Replacing residues in a nanobody against a KaiB domain-containing protein

The target is a KaiB domain-containing protein from Thiosulfativibrio zosterae.

Target sequence: MLEMPGVIMYKFRLFYVANKSSESKIAAFKESLQANMIEPWDLELIDVMEKPEIAAENNIFATPTLIRNLPEPVKKLIIDLTKLNDIVLQLTK

Starting nanobody, numbered sequentially along the chain: QVQLQESGGGLVQAGGSLRLSCAASGSTSSIYLMGWYRQAPGKQRELLASINSAGKTLYADSVKDRFTISRDNAKNTVYLQINSLKPEDTAVYYCNSYSQEDTLHADEYWGQGTQVTVSS

Predicted structure:
């Protein structure tokens, strides 16, 4: 689909290890995106224990790691999901 | 799936006002962003305003002092108040929405548009 003028699409991938602690923190992160983003976005969740080949292809050495694939340039952040405000601010600069 | 229905367009004299409505139906709980666009004859469709699920808004510079976007969550409806209308505002006005129901891609939906015609 062609981009509309003046609309920036954000594409995120979150590499993580699934457990009870990470599940609730990821839900809070999604809520933070919904509340703070005014641009369209999507979020792909990648459990590195289930998909180690994808983690290796992306040079993931720690979790959680967030990659913003769009807009360019690509950004890669090792993140602390307990500090949600810092994450969203960094992702939109 | 989401369906969007715009209404409230029509013919208005310059200096007048209209309130456009965009009612969403279907899988509305997954909508995180809604926006208003317009397209005049021979021009590209342009973003006017958007509103997210928390009520945060963004406006195009060309309209920010005259247009106001708002949301009624109980009715799943987004409004665009368009004031101090000029003949240059003549266009088809479209609503869209973005939803993400799975963990892969956001889905984009559009209404069919409502005509606004501003006479001098």
């Amino acid at each position: 689909m062609l981009e509309m003028p003046g609309v920036i699409m954000y594409k995120f991938r979150l590499f993580y290890v699934a457990n009870k602690s990470s599940e609730s923190k990821i839900a809070a992160f999604k809520e933070s995106l919904q509340a703070n983003m005014i641009e369209p976005w999507d979020l792909e969740l990648i459990d590195v224990m289930e998909k180690p080949e994808i983690a290796a292809e992306n040079n993931i050495f720690a979790t959680p790691t967030l990659i913003r694939n769009l807009p360019e340039p690509v950004k890669k952040l090792i993140i602390d999901l307990t500090k949600l405000n810092d994450i969203v601010l960094q992702l939109t600069k | 799936q989401v369906q969007l229905q715009e209404s409230g367009g029509g013919l208005v004299q310059a200096g007048g006002s209209l309130r456009l409505s965009c009612a969403a139906s279907g899988s509305t709980s997954s909508i995180y962003l809604m926006g208003w666009y317009r397209q005049a004859p021979g021009k590209q469709r342009e973003l006017l305003a958007s509103i997210n699920s928390a009520g945060k808004t963004l406006y195009a510079d060309s309209v920010k002092d005259r247009f106001t976007i708002s949301r009624d969550n109980a009715k799943n409806t987004v409004y665009l108040q368009i004031n101090s209308l000029k003949p240059e505002d003549t266009a088809v006005y479209y609503c869209n929405s973005y939803s993400q129901e799975d963990t892969l891609h956001a889905d984009e939906y559009w209404g069919q548009g409502t005509q606004v015609t501003v006479s001098s």

All structures and effects described here are computed predictions rather than measurements, and real binding may differ.

The first step is Leu58Arg in CDR2, and predicted affinity rises. The leucine rests against the target's Ile38. Arginine keeps that contact and also hydrogen bonds to the backbone of target Gly6, plausibly because its long side chain can pack with its stem while offering a polar tip. This design becomes the baseline.

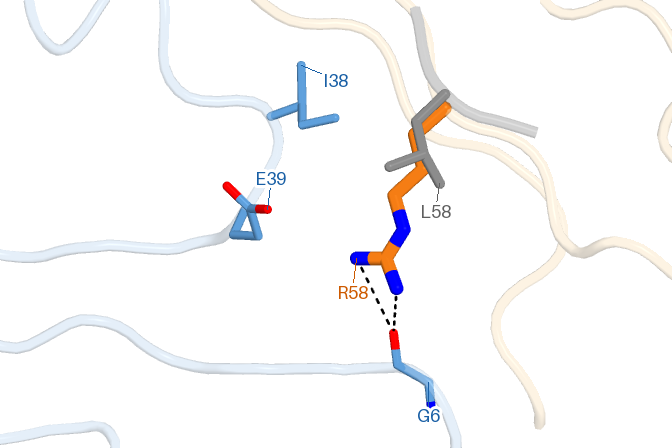
Leu58Arg beside target Gly6, Ile38 and Glu39, with the old side chain gray, the new one orange and target residues blue. Here and below, any dashes link polar atoms that lie close in one sampled model; only those that persist from model to model count as bonds in the text.

With Tyr32Phe in CDR1, predicted affinity falls. Both rings lie against the target's Gln34 and Trp41, but only tyrosine has a hydroxyl to hydrogen bond to the Trp41 backbone. That bond appears to matter, since a new salt bridge from binder Arg58 to target Glu39 does not make up the loss. Tyrosine stays.

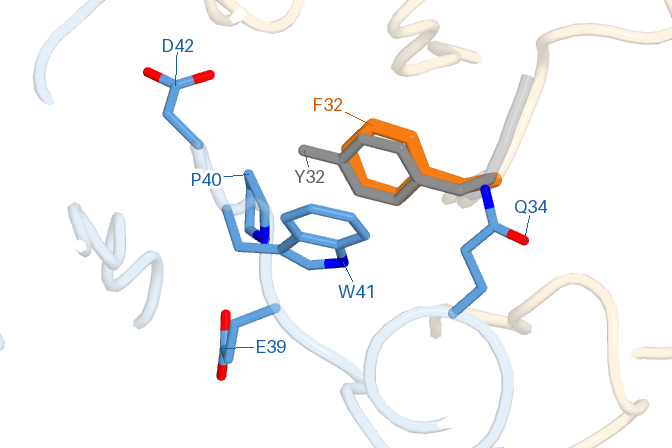
Tyr32Phe with target Gln34, Trp41 and their neighbours.

Gln100Trp, in CDR3, is far inferior to the baseline by the score. Glutamine touches the target's Asp42 and hydrogen bonds to the backbone of its Leu43. Tryptophan leans on target Trp41 and Leu43 without that bond, and binder Thr103 parts from target Leu45. The bulky ring may fit poorly beside this strand, and it is not kept.

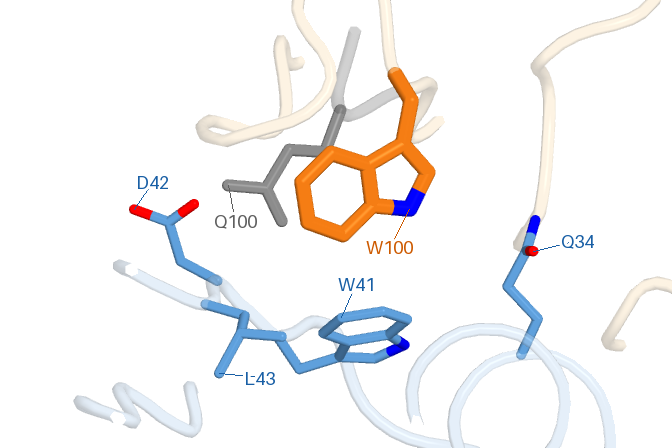
Gln100Trp with target Gln34, Trp41, Asp42 and Leu43.

Next comes Tyr98Arg in CDR3, which lowers predicted affinity. Either side chain reaches the target's Pro40, while binder Gln100 loses contact with target Asp42. A flexible, charged arginine probably covers the nonpolar proline ring less well than tyrosine does. The baseline is unchanged.

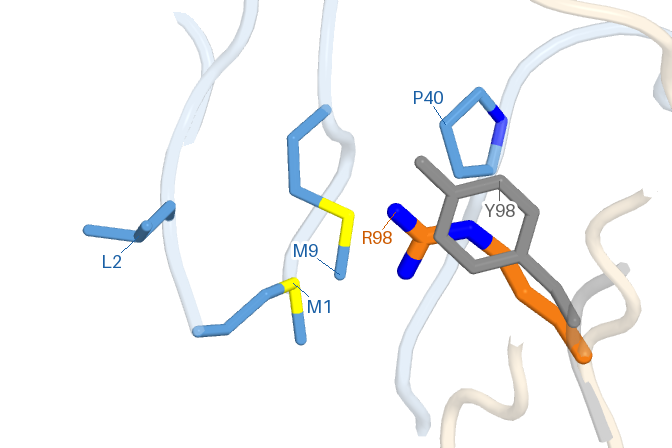
Tyr98Arg with target Met1, Leu2, Met9 and Pro40.

Gln100His returns to position 100, and predicted affinity rises. In place of glutamine's contacts with target Asp42 and Leu43, histidine sits against target Trp41 and hydrogen bonds to its backbone. Binder Tyr32 gains contact with target Pro40, and binder Arg58 pairs with target Glu39. Binder Thr103 leaves target Leu45 here too, so that loss alone cannot explain the tryptophan result. A compact ring that both packs and hydrogen bonds seems to suit the site, and His100 joins the baseline.

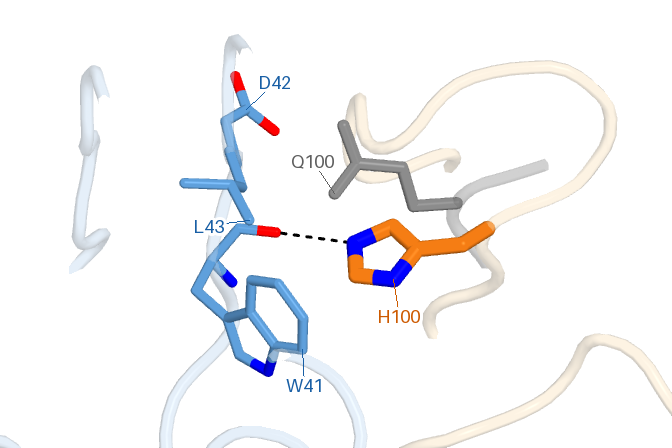
Gln100His with target Trp41, Asp42 and Leu43.

The CDR2 pair Ser50Asp/Ser53Tyr is inferior by the score. Position 50 touches the target's Ile38 before and after, and position 53 only grazes its Gln34 either way. A carboxylate beside nonpolar isoleucine could be costly, but the contacts offer no clear explanation and the two replacements cannot be separated. Both serines remain.

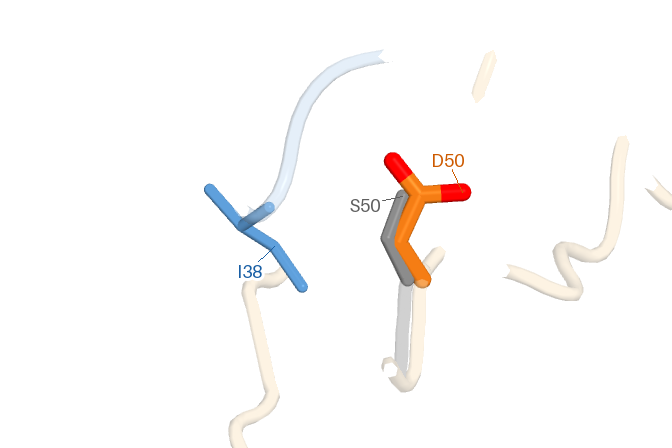
Ser50Asp beside target Ile38.

Predicted affinity falls sharply with Tyr32Gly. In the baseline, this tyrosine covers the target's Gln34, Pro40 and Trp41 and hydrogen bonds to the Trp41 backbone. Glycine retains only a faint touch on Gln34 and may also loosen CDR1. Together with the milder phenylalanine result, this suggests that both ring and hydroxyl contribute. Tyrosine is retained.

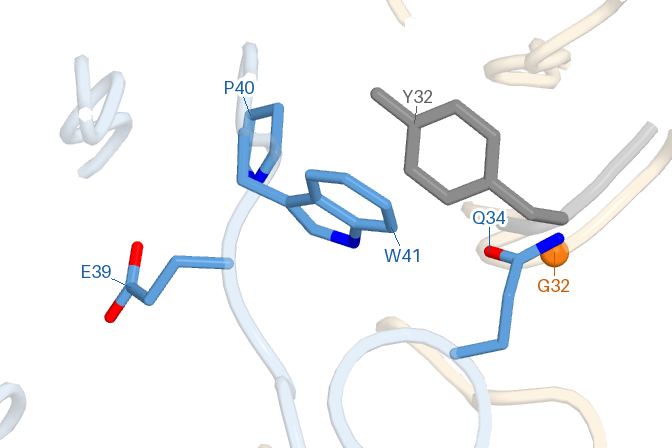
Tyr32Gly with target Gln34, Glu39, Pro40 and Trp41.

Ala106Ser/Asp107Arg, in CDR3, is superior to the baseline by the score. Alanine touches the target's Met9 and uses its own backbone to hydrogen bond to target Asp42. Serine gives up Met9, keeps the backbone bond, and adds hydrogen bonds to Asp42 and the backbone of target Trp41. Binder Glu108 also meets target Met1. Position 107 has no lasting target contact in either form, although a positive charge might suit the acidic stretch nearby. The serine's bonds are a tempting explanation, but this step cannot divide the credit. Both replacements are carried forward.

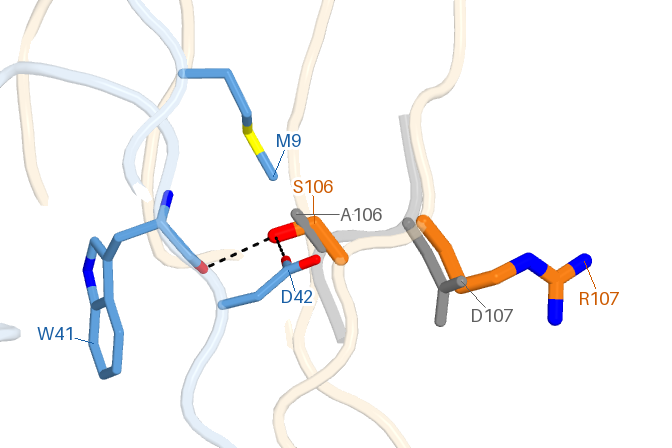
Ala106Ser/Asp107Arg with target Met9, Trp41 and Asp42.

Lys56Met/Tyr98Met leaves predicted affinity about level. In CDR2, lysine's hydrogen bond to the backbone of target Asn36 gives way to methionine packing against Asn36 and Ile38. Binder Met98 keeps the contact with target Pro40 and extends to target Leu2 and Met4. Nonpolar packing may stand in for what is lost, or one replacement may offset the other. Neither is adopted.

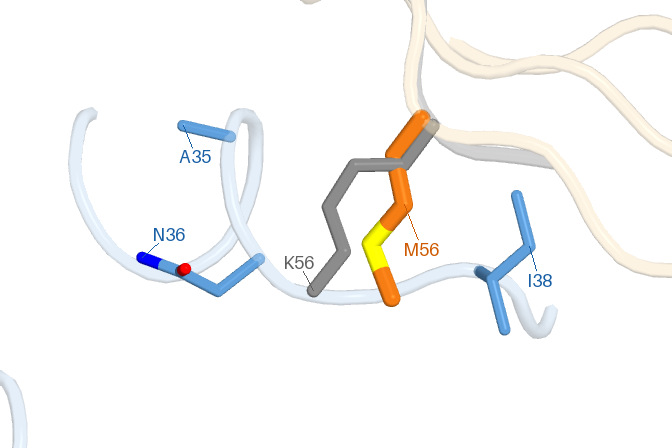
Lys56Met with target Ala35, Asn36 and Ile38.

Lys56Arg also scores about the same as the baseline. Arginine trades lysine's bond to the target's Asn36 backbone for hydrogen bonds to its Ala35 backbone and to Asn36 itself, while binder Asn52 slips off target Ile38. Extra bonds at this helix end may gain little because water could satisfy the same groups. Lysine stays.

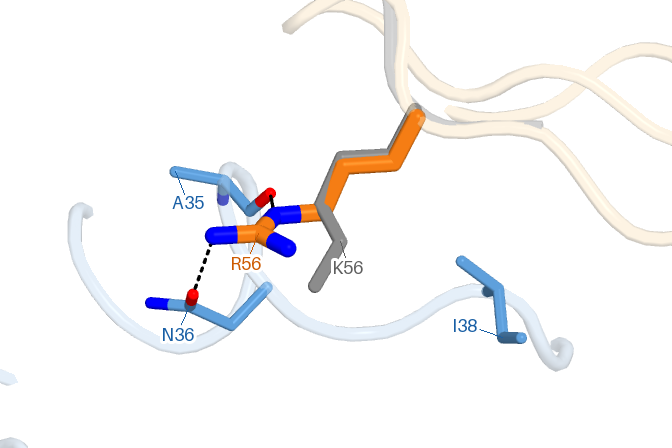
Lys56Arg with target Ala35, Asn36 and Ile38.

For Leu33Thr/Tyr98Ser, predicted affinity falls steeply. The CDR1 leucine spans the target's Ile38, Glu39 and Pro40, whereas threonine reaches only Ile38, albeit with a hydrogen bond to its backbone. Serine at 98 scarcely meets Pro40, and the binder's framework residues Tyr37 and Arg45 lose target Met4. Shrinking both side chains probably leaves the proline poorly covered, though the share of each is unknown. The pair is dropped.

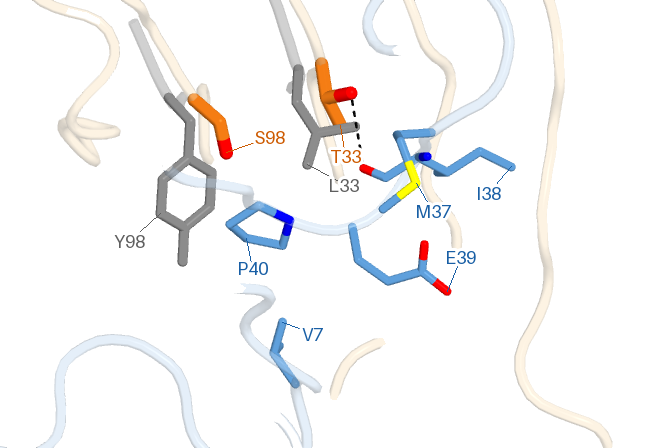
Leu33Thr/Tyr98Ser with target Val7 and Met37 through Pro40.

His100Trp/Leu104Phe, both in CDR3, is far inferior by the score. Tryptophan contacts the target's Trp41 and Asp42 and hydrogen bonds to its Gln34, but lacks histidine's bond to the Trp41 backbone. Leucine touches target Lys30 and Leu43 and pairs backbone to backbone with Leu43. Phenylalanine lies along target Leu43, Glu44 and Leu45 without that pairing. The added bulk may pull the loop out of alignment with the strand, but tryptophan has already fared badly alone, so phenylalanine's own effect is unclear. The baseline stands.

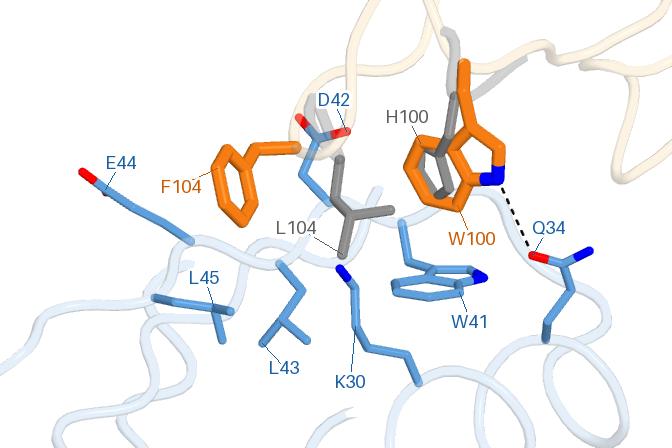
His100Trp/Leu104Phe with target Lys30, Gln34 and Trp41 through Leu45.

His100Gln restores the starting residue, and predicted affinity falls by a wide margin. Glutamine still touches the target's Trp41 but makes no hydrogen bond to its backbone. Binder Leu104 also loses target Lys30 and its backbone pairing with target Leu43. This suggests that histidine helps hold the neighbouring part of CDR3 in place, and it remains in the baseline.

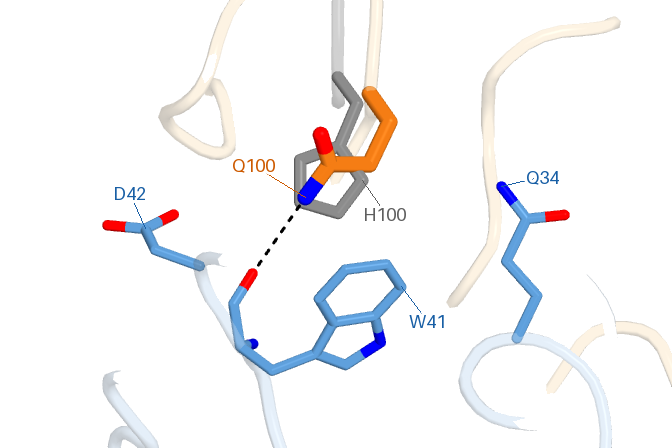
His100Gln with target Gln34, Trp41 and Asp42.

With Asn52Gln in CDR2, predicted affinity hardly moves. Both amides hydrogen bond to the backbone of target Ala35 and Met37. Glutamine loses the contact with target Ile38, which binder Lys56 picks up as nearby contacts shift. The extra length seems tolerable while the amide finds the same partners. Asparagine is kept.

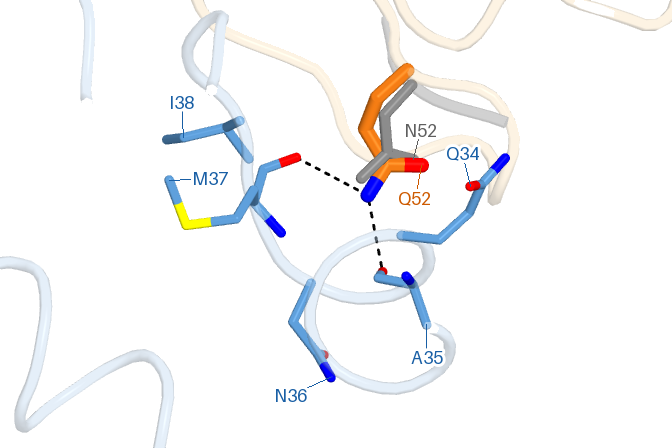
Asn52Gln with target Gln34 through Ile38.

Ser106Val brings a large fall in predicted affinity. Valine packs against the target's Met9 and Asp42, but all of serine's hydrogen bonds to target Trp41 and Asp42 disappear, as does the backbone pairing of binder Leu104 with target Leu43. Alanine also lacks a hydroxyl yet keeps its backbone bond to Asp42, so valine's branched shape may be disturbing the loop as well. Serine stays.

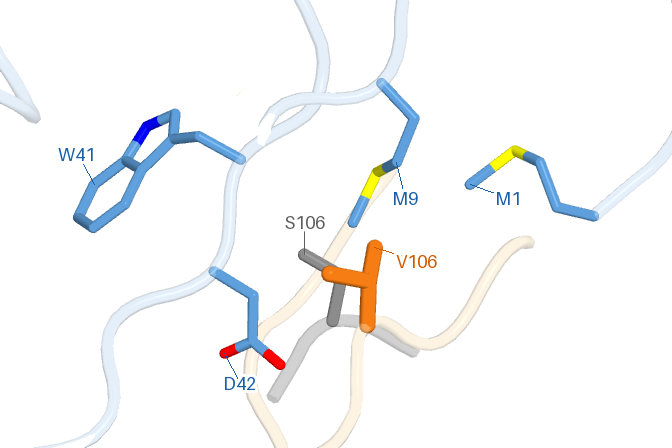
Ser106Val with target Met1, Met9, Trp41 and Asp42.

Tyr98Gly is inferior to the baseline by the score. Without a side chain, the position loses the target's Pro40 and has no stable partner, and binder Glu108 drifts from target Met1. This single replacement supports the idea that nonpolar cover over the proline is useful, and tyrosine is retained.

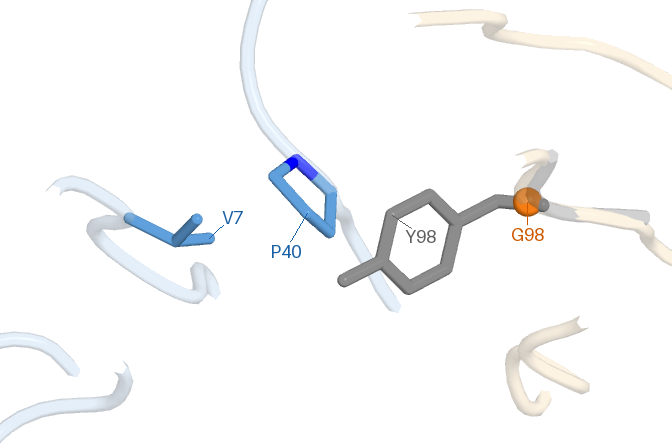
Tyr98Gly with target Val7 and Pro40.

Arg58Asp leaves predicted affinity essentially unchanged. In this baseline, arginine only packs against the target's Ile38, and aspartate does the same. The earlier links to target Gly6 and Glu39 are already absent, which may be why reversing the charge matters so little. A contact that accompanies an early gain need not survive later changes. Arginine remains.

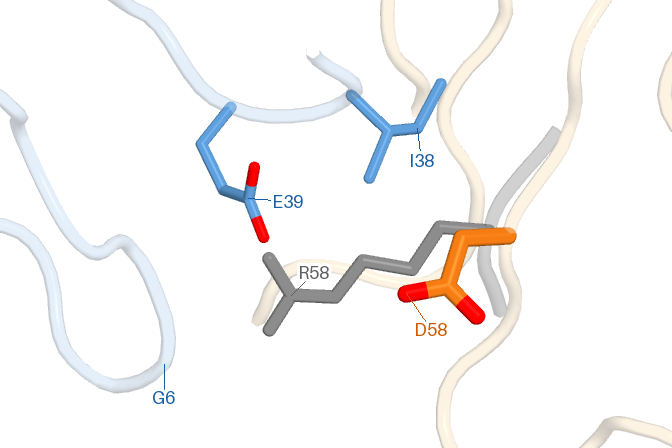
Arg58Asp with target Gly6, Ile38 and Glu39.

The best design overall carries Leu58Arg/Gln100His/Ala106Ser/Asp107Arg. It is far superior to the starting nanobody by the score, and its interface is predicted with confidence.

Final sequence: QVQLQESGGGLVQAGGSLRLSCAASGSTSSIYLMGWYRQAPGKQRELLASINSAGKTRYADSVKDRFTISRDNAKNTVYLQINSLKPEDTAVYYCNSYSHEDTLHSREYWGQGTQVTVSS

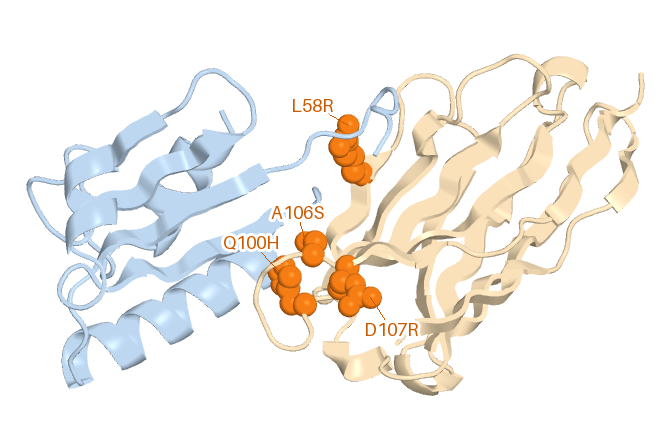
The final complex, with the target pale blue, the binder pale orange and side chains that differ from the start as orange spheres.

The predictions favor a binder that hydrogen bonds along the target's strand from Trp41 to Leu43. That calls for tyrosine's ring and hydroxyl at binder position 32, a compact histidine at 100 and a small, polar serine at 106, all bonding to the target's Trp41 backbone. Ser106 also engages target Asp42, while binder Leu104 pairs with the backbone of target Leu43. Arg107 accompanies the serine, but its own value is untested.

Beside the strand, the target's Ile38 to Pro40 loop appears to want substantial nonpolar cover, supplied by binder Leu33 and Tyr98, with methionine a possible alternative at 98. Framework residues Tyr37, Arg45, Leu47 and Trp110 shelter the target's Met4 and Val7, though no step varies them. CDR2 is more forgiving in places: either amide serves at 52, lysine or arginine at 56, and either charge at 58 in the final setting.

The predictions disfavor removing the hydroxyl or ring at binder position 32, putting glycine or arginine at 98, and shrinking 33 and 98 together. They also weigh against tryptophan or glutamine at 100, valine at 106, and aspartate at 50 combined with tyrosine at 53. Above all, added packing is not expected to repay the loss of hydrogen bonds to the target's strand.